A binder for this site on bacterial demethylmenaquinone methyltransferase had to satisfy several kinds of chemistry at once: a strand offering backbone hydrogen bonds, nonpolar side chains to be covered, and neighboring charges that would be costly to bury without partners.

Target sequence: MDIVLVIPEDSIILDLGTGHGLVLIKFASKISSEGHVTGIDVWKNRDQSNNSFKSKQQLLQEKNLENRSDLKTADMIELPFENKKYDFVTASMAIHNIKPKQNRYKALDEATRVLKTEGLLIILDTGNHKKEYLSYLIALGYRIKYAKTYGIIGWWTGPWMSSYAIIAEKNYDMIEKGYLIIWFNKSFFPSKIRTF

Starting nanobody: QVKLEESGGGSVQTGGSLRLTCAASGRTFSNYLMGWFRQAPGKEREFVSGIYRSGSPWGYADSVKGRFTISRDNAKNTVDLQMNSLKPEDTAIYYCAADRWFIIGGTGETIDYWGQGTQVTVSS

Computed backbone of the complex, before any changes:
Amino acid sequence: MDIVLVIPEDSIILDLGTGHGLVLIKFASKISSEGHVTGIDVWKNRDQSNNSFKSKQQLLQEKNLENRSDLKTADMIELPFENKKYDFVTASMAIHNIKPKQNRYKALDEATRVLKTEGLLIILDTGNHKKEYLSYLIALGYRIKYAKTYGIIGWWTGPWMSSYAIIAEKNYDMIEKGYLIIWFNKSFFPSKIRTF
Amino acid sequence: QVKLEESGGGSVQTGGSLRLTCAASGRTFSNYLMGWFRQAPGKEREFVSGIYRSGSPWGYADSVKGRFTISRDNAKNTVDLQMNSLKPEDTAIYYCAADRWFIIGGTGETIDYWGQGTQVTVSS
């Protein structure tokens, strides 16, 4: 049985550090015209200038995906998007390059901010940071749906070389109730529960 | 919260047909992807078929392609699995499943909502 991630056809998706656009193209091919995938990158590493950006745009046009996908230049530690915009935020081979550790957490905070309640954060990465990210996401209140070494095979098939995958669900009550947990503990106030 | 209840299981001979129905209760049925899984004795639960919110099937296990058909009726809050040309290998407990997304395979299912299951037995 193949391993496949299946998502709603009208999903709104943000791909952080999209690079070569493999994840972006895969999602764009799976959604309908009511959905959308935005890929972001800074495009600067190793002089991946206009040529890299243009080639990715041309590839989207050649695959007839430009009506449901686009590319933007943006830094994932300060995203130019509103709160709770995306059903899914993906980061494939993207976060491990961010230094210092503080900035990796800023990227996770921004991903969390733009993610809808009950939306999924999907991390496919390499290196030694799996436990670090799991601990941080749990502390933020995510529910961990999937955490495995060897990556997810199927929907991106072939040699996508992540060392691990994390899929975390943004808890409806928890992100808005980060201060609510403090609120309940501070107050033990039945009346304050009504506001949620 | 979604509650799922399967029906339609039973015993049939090889070559027979059964239709399983999953009835969902809860306010958000139309927001979920739906699927069928099965578990034979001594084996791990495996994917059988899945269907989008729109009613378009998105997948069938290779072992059931051409024999099984999934469908859904959002007005009735049901998902059906029509099983034709049944084989002894199809003997299993069949489970209805629901979530906003699916990951199929690997070491564990990540799906939030499951029915209690219905037994299908196919005799030689």
């Amino acid at each position: 049985m193949d391993i496949v991630l299946v998502i709603p056809e009208d999903s709104i998706i943000l791909d952080l550090g999209t690079g070569h656009g493999l994840v972006l193209i895969k999602f764009a091919s799976k959604i309908s015209s009511e959905g959308h995938v935005t890929g972001i990158d800074v495009w600067k590493n190793r002089d991946q200038s206009n040529n890299s950006f243009k080639s990715k745009q041309q590839l989207l046009q050649e695959k007839n995906l430009e009506n449901r996908s686009d590319l933007k230049t943006a830094d994932m530690i300060e995203l130019p998007f509103e709160n709770k915009k995306y059903d899914f935020v993906t980061a494939s081979m993207a976060i491990h390059n961010i230094k210092p550790k503080q900035n990796r957490y800023k990227a996770l905070d921004e991903a969390t901010r733009v993610l809808k309640t009950e939306g999924l954060l999907i991390i496919l990465d390499t290196g030694n940071h799996k436990k670090e990210y799991l601990s941080y996401l749990i502390a933020l209140g995510y529910r961990i749906k999937y955490a495995k070494t060897y990556g997810i095979i199927g929907w991106w098939t072939g040699p996508w070389m992540s060392s691990y995958a994390i899929i975390a669900e943004k808890n409806y009550d928890m992100i808005e109730k980060g201060y609510l947990i403090i609120w309940f503990n501070k107050s033990f106030f039945p009346s304050k529960i009504r506001t949620f | 919260q979604v509650k799922l209840e399967e029906s339609g299981g039973g015993s049939v001979q090889t070559g027979g047909s059964l239709r399983l129905t999953c009835a969902a209760s809860g306010r958000t049925f139309s927001n979920y992807l739906m699927g069928w899984f099965r578990q034979a004795p001594g084996k791990e639960r495996e994917f059988v078929s899945g269907i989008y919110r729109s009613g378009s099937p998105w997948g069938y296990a290779d072992s059931v392609k051409g024999r099984f058909t999934i469908s859904r009726d959002n007005a009735k809050n049901t998902v059906d699995l029509q099983m034709n040309s049944l084989k002894p290998e199809d003997t299993a407990i069949y489970y209805c499943a629901a979530d906003r997304w699916f990951i199929i395979g690997g070491t564990g299912e990540t799906i939030d909502y499951w029915g209690q299951g219905t037994q299908v037995t196919v005799s030689s």

All structures and binding outcomes were computational predictions, not measurements. Residues are numbered sequentially along each chain, not by an antibody scheme.

In the starting model, binder CDR3 residues F102 and I104 formed backbone hydrogen bonds with target V6 and V4, while binder W101 and I103 covered largely nonpolar surface. CDR2 met the target's acidic E9 and D10.

## Candidate 1

L33->H in CDR1 and F102->L in CDR3 greatly reduced predicted binding. Binder L33 had rested against target V6 and I7, beside the backbone pairing at binder F102. The mutant could not be placed reliably. A polar histidine may have suited that nonpolar patch poorly, but the two effects could not be separated.

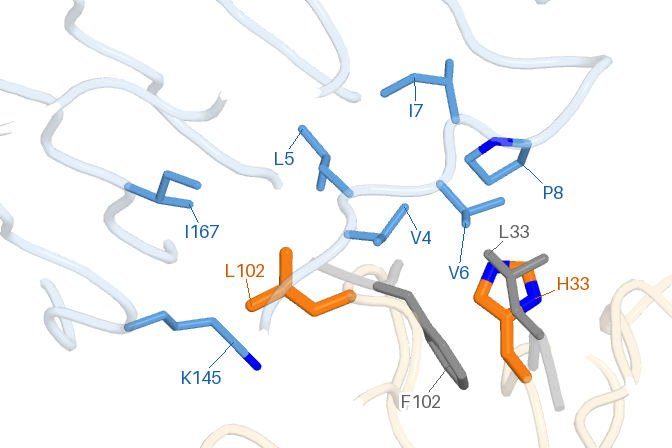
Binder mutations F102->L and L33->H, old side chains gray and new ones orange, with target residues including V6 and I7 in blue. Each close-up shows one of several predicted models, with close polar atoms joined by dashes; some don't hold up in repeat predictions, and the text doesn't count them.

## Candidate 2

G105->T and T110->I, both in CDR3, improved predicted binding. Binder G105 had only grazed target M1 and I3, whereas threonine lay against target Y146. Binder I110 gave up a backbone hydrogen bond to target K145 but pressed against both K145 and Y146. Meanwhile, binder W101 traded target L5 and K145 for G119. Fuller coverage around Y146 may explain the gain, and the double mutant became the current lead.

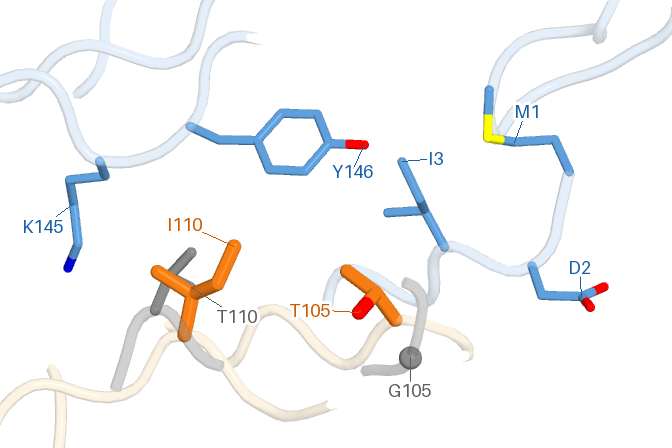
Binder T110->I and G105->T with target I3, K145 and Y146.

## Candidate 3

With R27->W in CDR1 and F102->W, predicted binding was reduced. Binder position 27 had no lasting target contact either way, and W102 preserved both the backbone bond and the packing with target V6. The contacts left the loss unexplained.

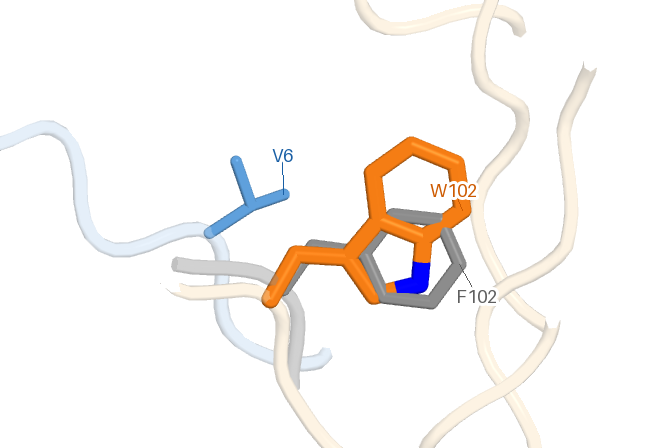
Binder F102->W with target V6.

## Candidate 4

R27->L alone left predicted binding essentially unchanged. Neither side chain engaged the target steadily, suggesting that this binder charge contributed little. The current lead kept its arginine.

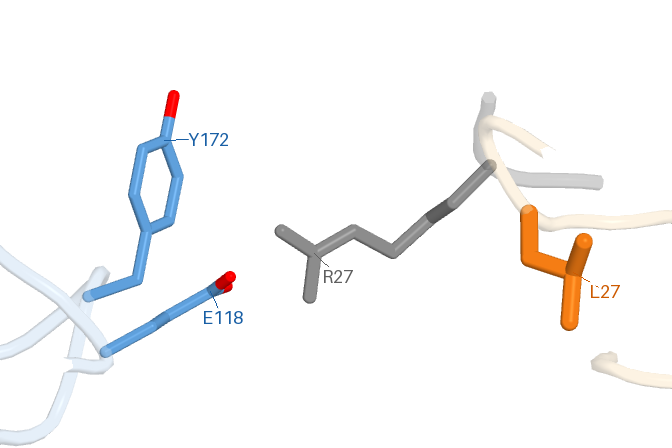
Binder R27->L with target E118 and Y172.

## Candidate 5

Combining S54->H in CDR2 with T105->K and G106->Y in CDR3 sharply reduced predicted binding. Binder H54 hydrogen-bonded to target E9, which serine had only brushed in the current lead. However, binder K105 left target Y146 for I3, and binder Y106 found no steady partner where glycine had skimmed target D2. Contacts also shifted at binder W101 and I103. Losing the Y146 contact or glycine's flexibility may have outweighed the new bond.

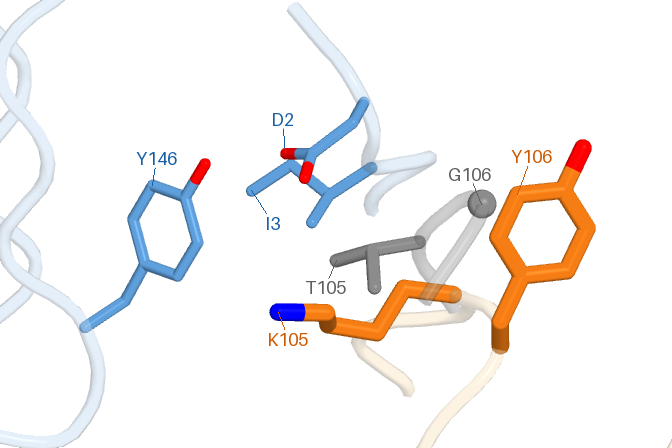
Binder T105->K and G106->Y with target D2, I3 and Y146.

## Candidate 6

After Y52->K in CDR2 and W101->D in CDR3, predicted binding was greatly reduced. Both made salt bridges: binder K52 with target E9, already touched by the tyrosine, and binder D101 with target K145. Yet tryptophan had covered target F88, E118, G119, L120 and E169, of which aspartate retained only L120. Binder D112 also lost its bridge to K145. The new ion pairs probably could not repay the loss of broad aromatic packing.

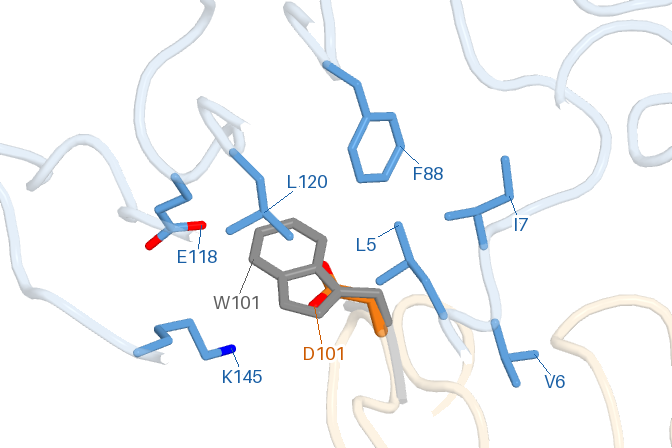
Binder W101->D with target F88, E118, L120 and K145.

## Candidate 7

W58->F in CDR2, together with F102->Y and D112->Y in CDR3, strongly reduced predicted binding. Binder positions 58 and 102 kept their contacts with target V6. Binder Y112 leaned on target R143 but lacked aspartate's salt bridges to R143 and K145. Either the smaller ring at 58 or added bulk at 102 or 112 might have been responsible.

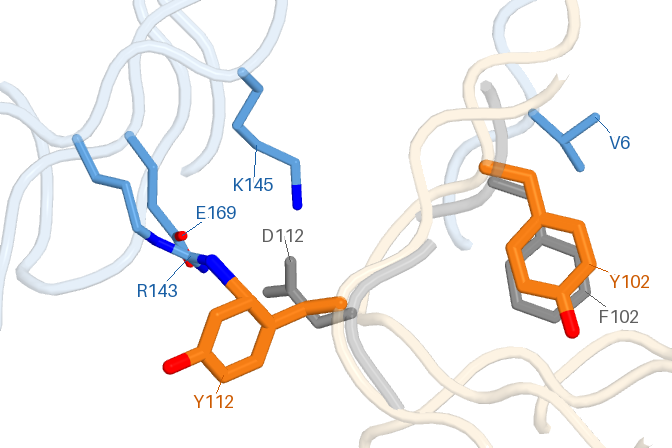
Binder F102->Y and D112->Y with target V6, R143, K145 and E169.

## Candidate 8

The mutations R27->I, Y52->N and I104->W reduced predicted binding by a wide margin. Binder position 27 stayed disengaged, and N52 replaced ring packing against target E9 with a hydrogen bond. Binder W104 kept its backbone bond and added packing against target V4 and V6, while binder W101 reached target I7. These added contacts did not explain the decline, though a bulky indole may have fitted the paired strand poorly.

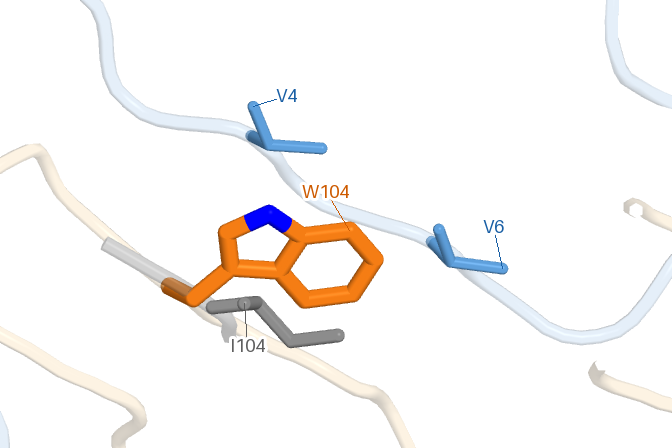
Binder I104->W with target V4 and V6.

## Candidate 9

Pairing R27->S with W58->H reduced predicted binding. Binder position 27 again lacked a steady partner, and H58 still touched target V6. Since position 27 had tolerated leucine, the likelier cause was histidine, a smaller and more polar cover for valine than tryptophan.

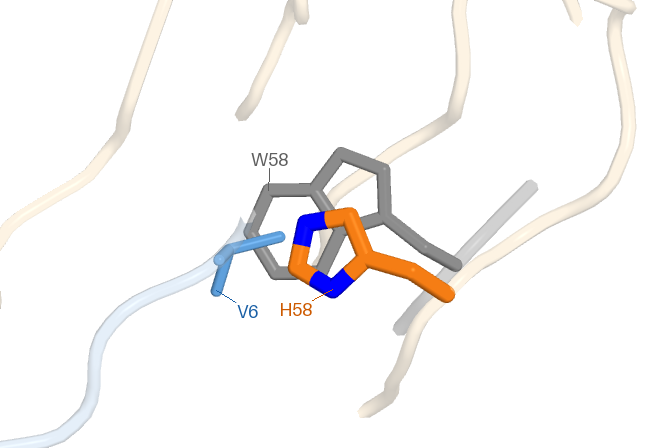
Binder W58->H with target V6.

## Candidate 10

When W58->I accompanied I103->V, predicted binding was severely reduced. Binder W58 had covered target V6, and binder I103 had nestled against target L5 and I167. No dependable arrangement emerged for the mutant. Both replacements were smaller, suggesting that nonpolar character alone was insufficient at one or both positions.

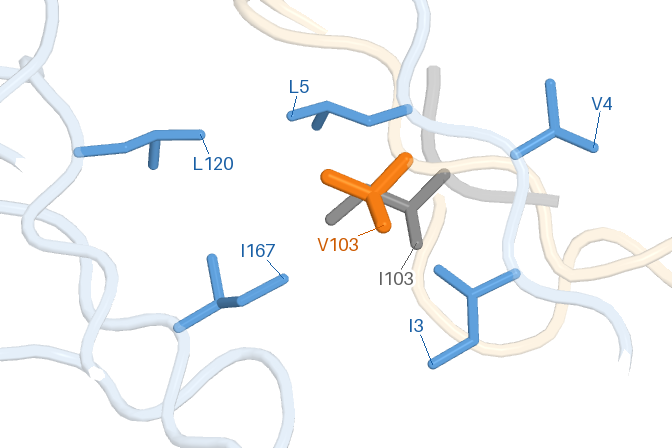
Binder I103->V with target I3, L5, L120 and I167.

## Candidate 11

R27->W, R53->I and R100->N together greatly reduced predicted binding. Binder R27 had been unengaged, but R53 in CDR2 had lain against target P8 and paired with D10, while binder R100 in CDR3 had paired with target E118. The mutant's placement was uncertain, so removal of these salt bridges remained only a plausible cause.

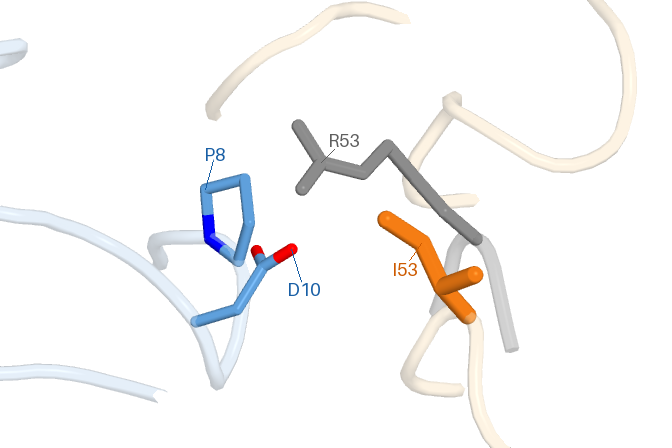
Binder R53->I with target P8 and D10.

## Candidate 12

The single mutation W101->Y improved predicted binding. Tyrosine retained contact with target F88 and L120, exchanged E118 and G119 for K145, and hydrogen-bonded to target E169, against which tryptophan had merely rested. A ring tipped with a hydroxyl apparently suited this boundary between nonpolar and charged surface. Y101 joined T105 and I110 in the current lead.

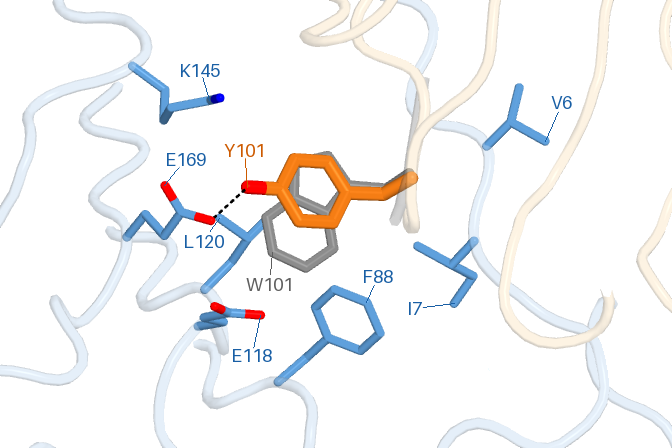
Binder W101->Y with target F88, L120, K145 and E169.

## Candidate 13

With D112->N, predicted binding was about the same. The binder lost salt bridges to target R143 and K145, keeping just a glancing contact with K145, but also shed a negative charge near target E169. Lost attraction and relieved repulsion may have cancelled. The mutation was not retained.

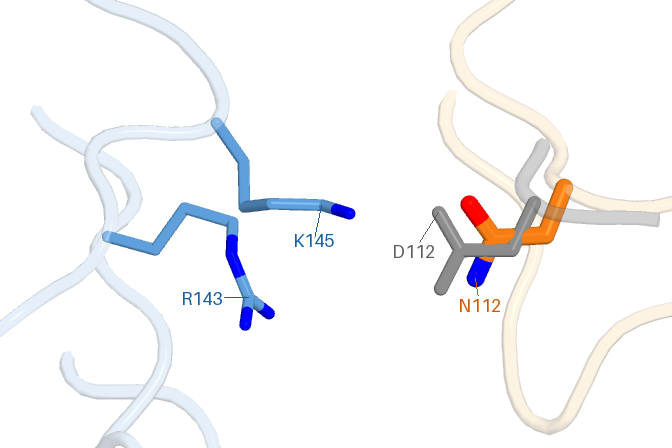
Binder D112->N with target R143 and K145.

## Candidate 14

Y52->H, with D99->G and I110->V in CDR3, improved predicted binding. Binder H52 lay against target E9 as tyrosine had. Binder D99, originally paired with target K145, had no steady contact in the current lead, nor did its replacement. Binder V110 kept target K145 but released Y146. Binder Y101 also lost target F88, and binder D112 its bridge to target R143. These contacts offered no clear reason for the gain, and all three mutations were carried forward together.

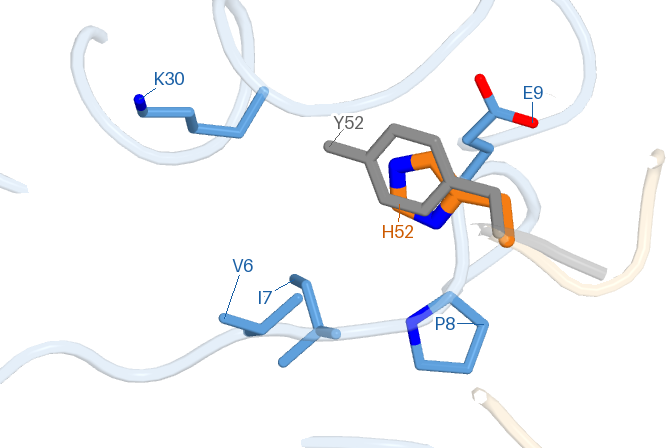
Binder Y52->H with target P8, E9 and K30.

## Candidate 15

G106->I produced no appreciable change in predicted binding. Isoleucine settled against target D2, which the binder's glycine had scarcely reached, but a hydrocarbon presumably gained little beside a carboxylate. The current lead stood.

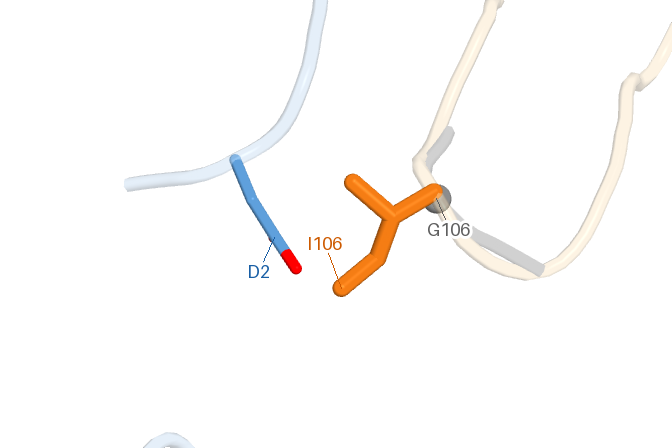
Binder G106->I with target D2.

## The resulting design

Candidate 14 was best overall, with predicted binding greatly improved over the start. It carried Y52->H, D99->G, W101->Y, G105->T and T110->V.

Final sequence: QVKLEESGGGSVQTGGSLRLTCAASGRTFSNYLMGWFRQAPGKEREFVSGIHRSGSPWGYADSVKGRFTISRDNAKNTVDLQMNSLKPEDTAIYYCAAGRYFIITGTGEVIDYWGQGTQVTVSS

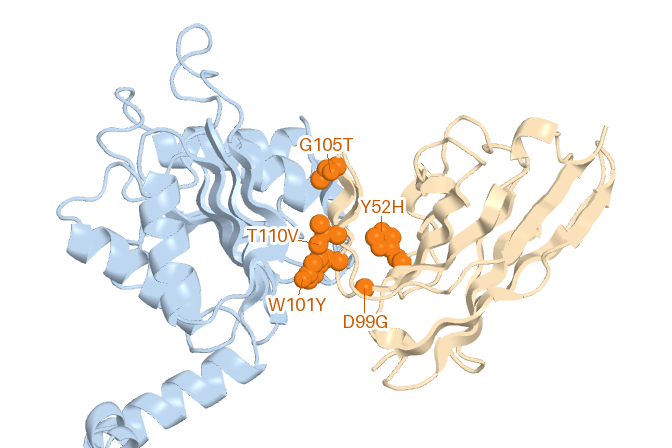
The final complex, with the target pale blue, the binder pale orange and side chains differing from the start as orange spheres.

The predictions favored a binder whose F102 and I104 paired with the target's V4 to V6 backbone, supported by nonpolar L33, W58 and I103. The clearest preference was tyrosine at binder position 101, combining packing with a hydrogen bond to target E169. Compact, branched residues at binder 105 and 110 suited target Y146 and K145, although they were tested only in combinations. Binder R53 and R100 supplied countercharges for target D10 and E118, while binder H52 and S54 met target E9.

Candidates that shrank binder W58, replaced F102, stripped the ring from 101 or removed both interface arginines all had reduced predicted binding, though each involved several mutations. Single changes at binder 27, 106 and 112 made little difference, and an added contact or salt bridge did not by itself ensure a predicted gain.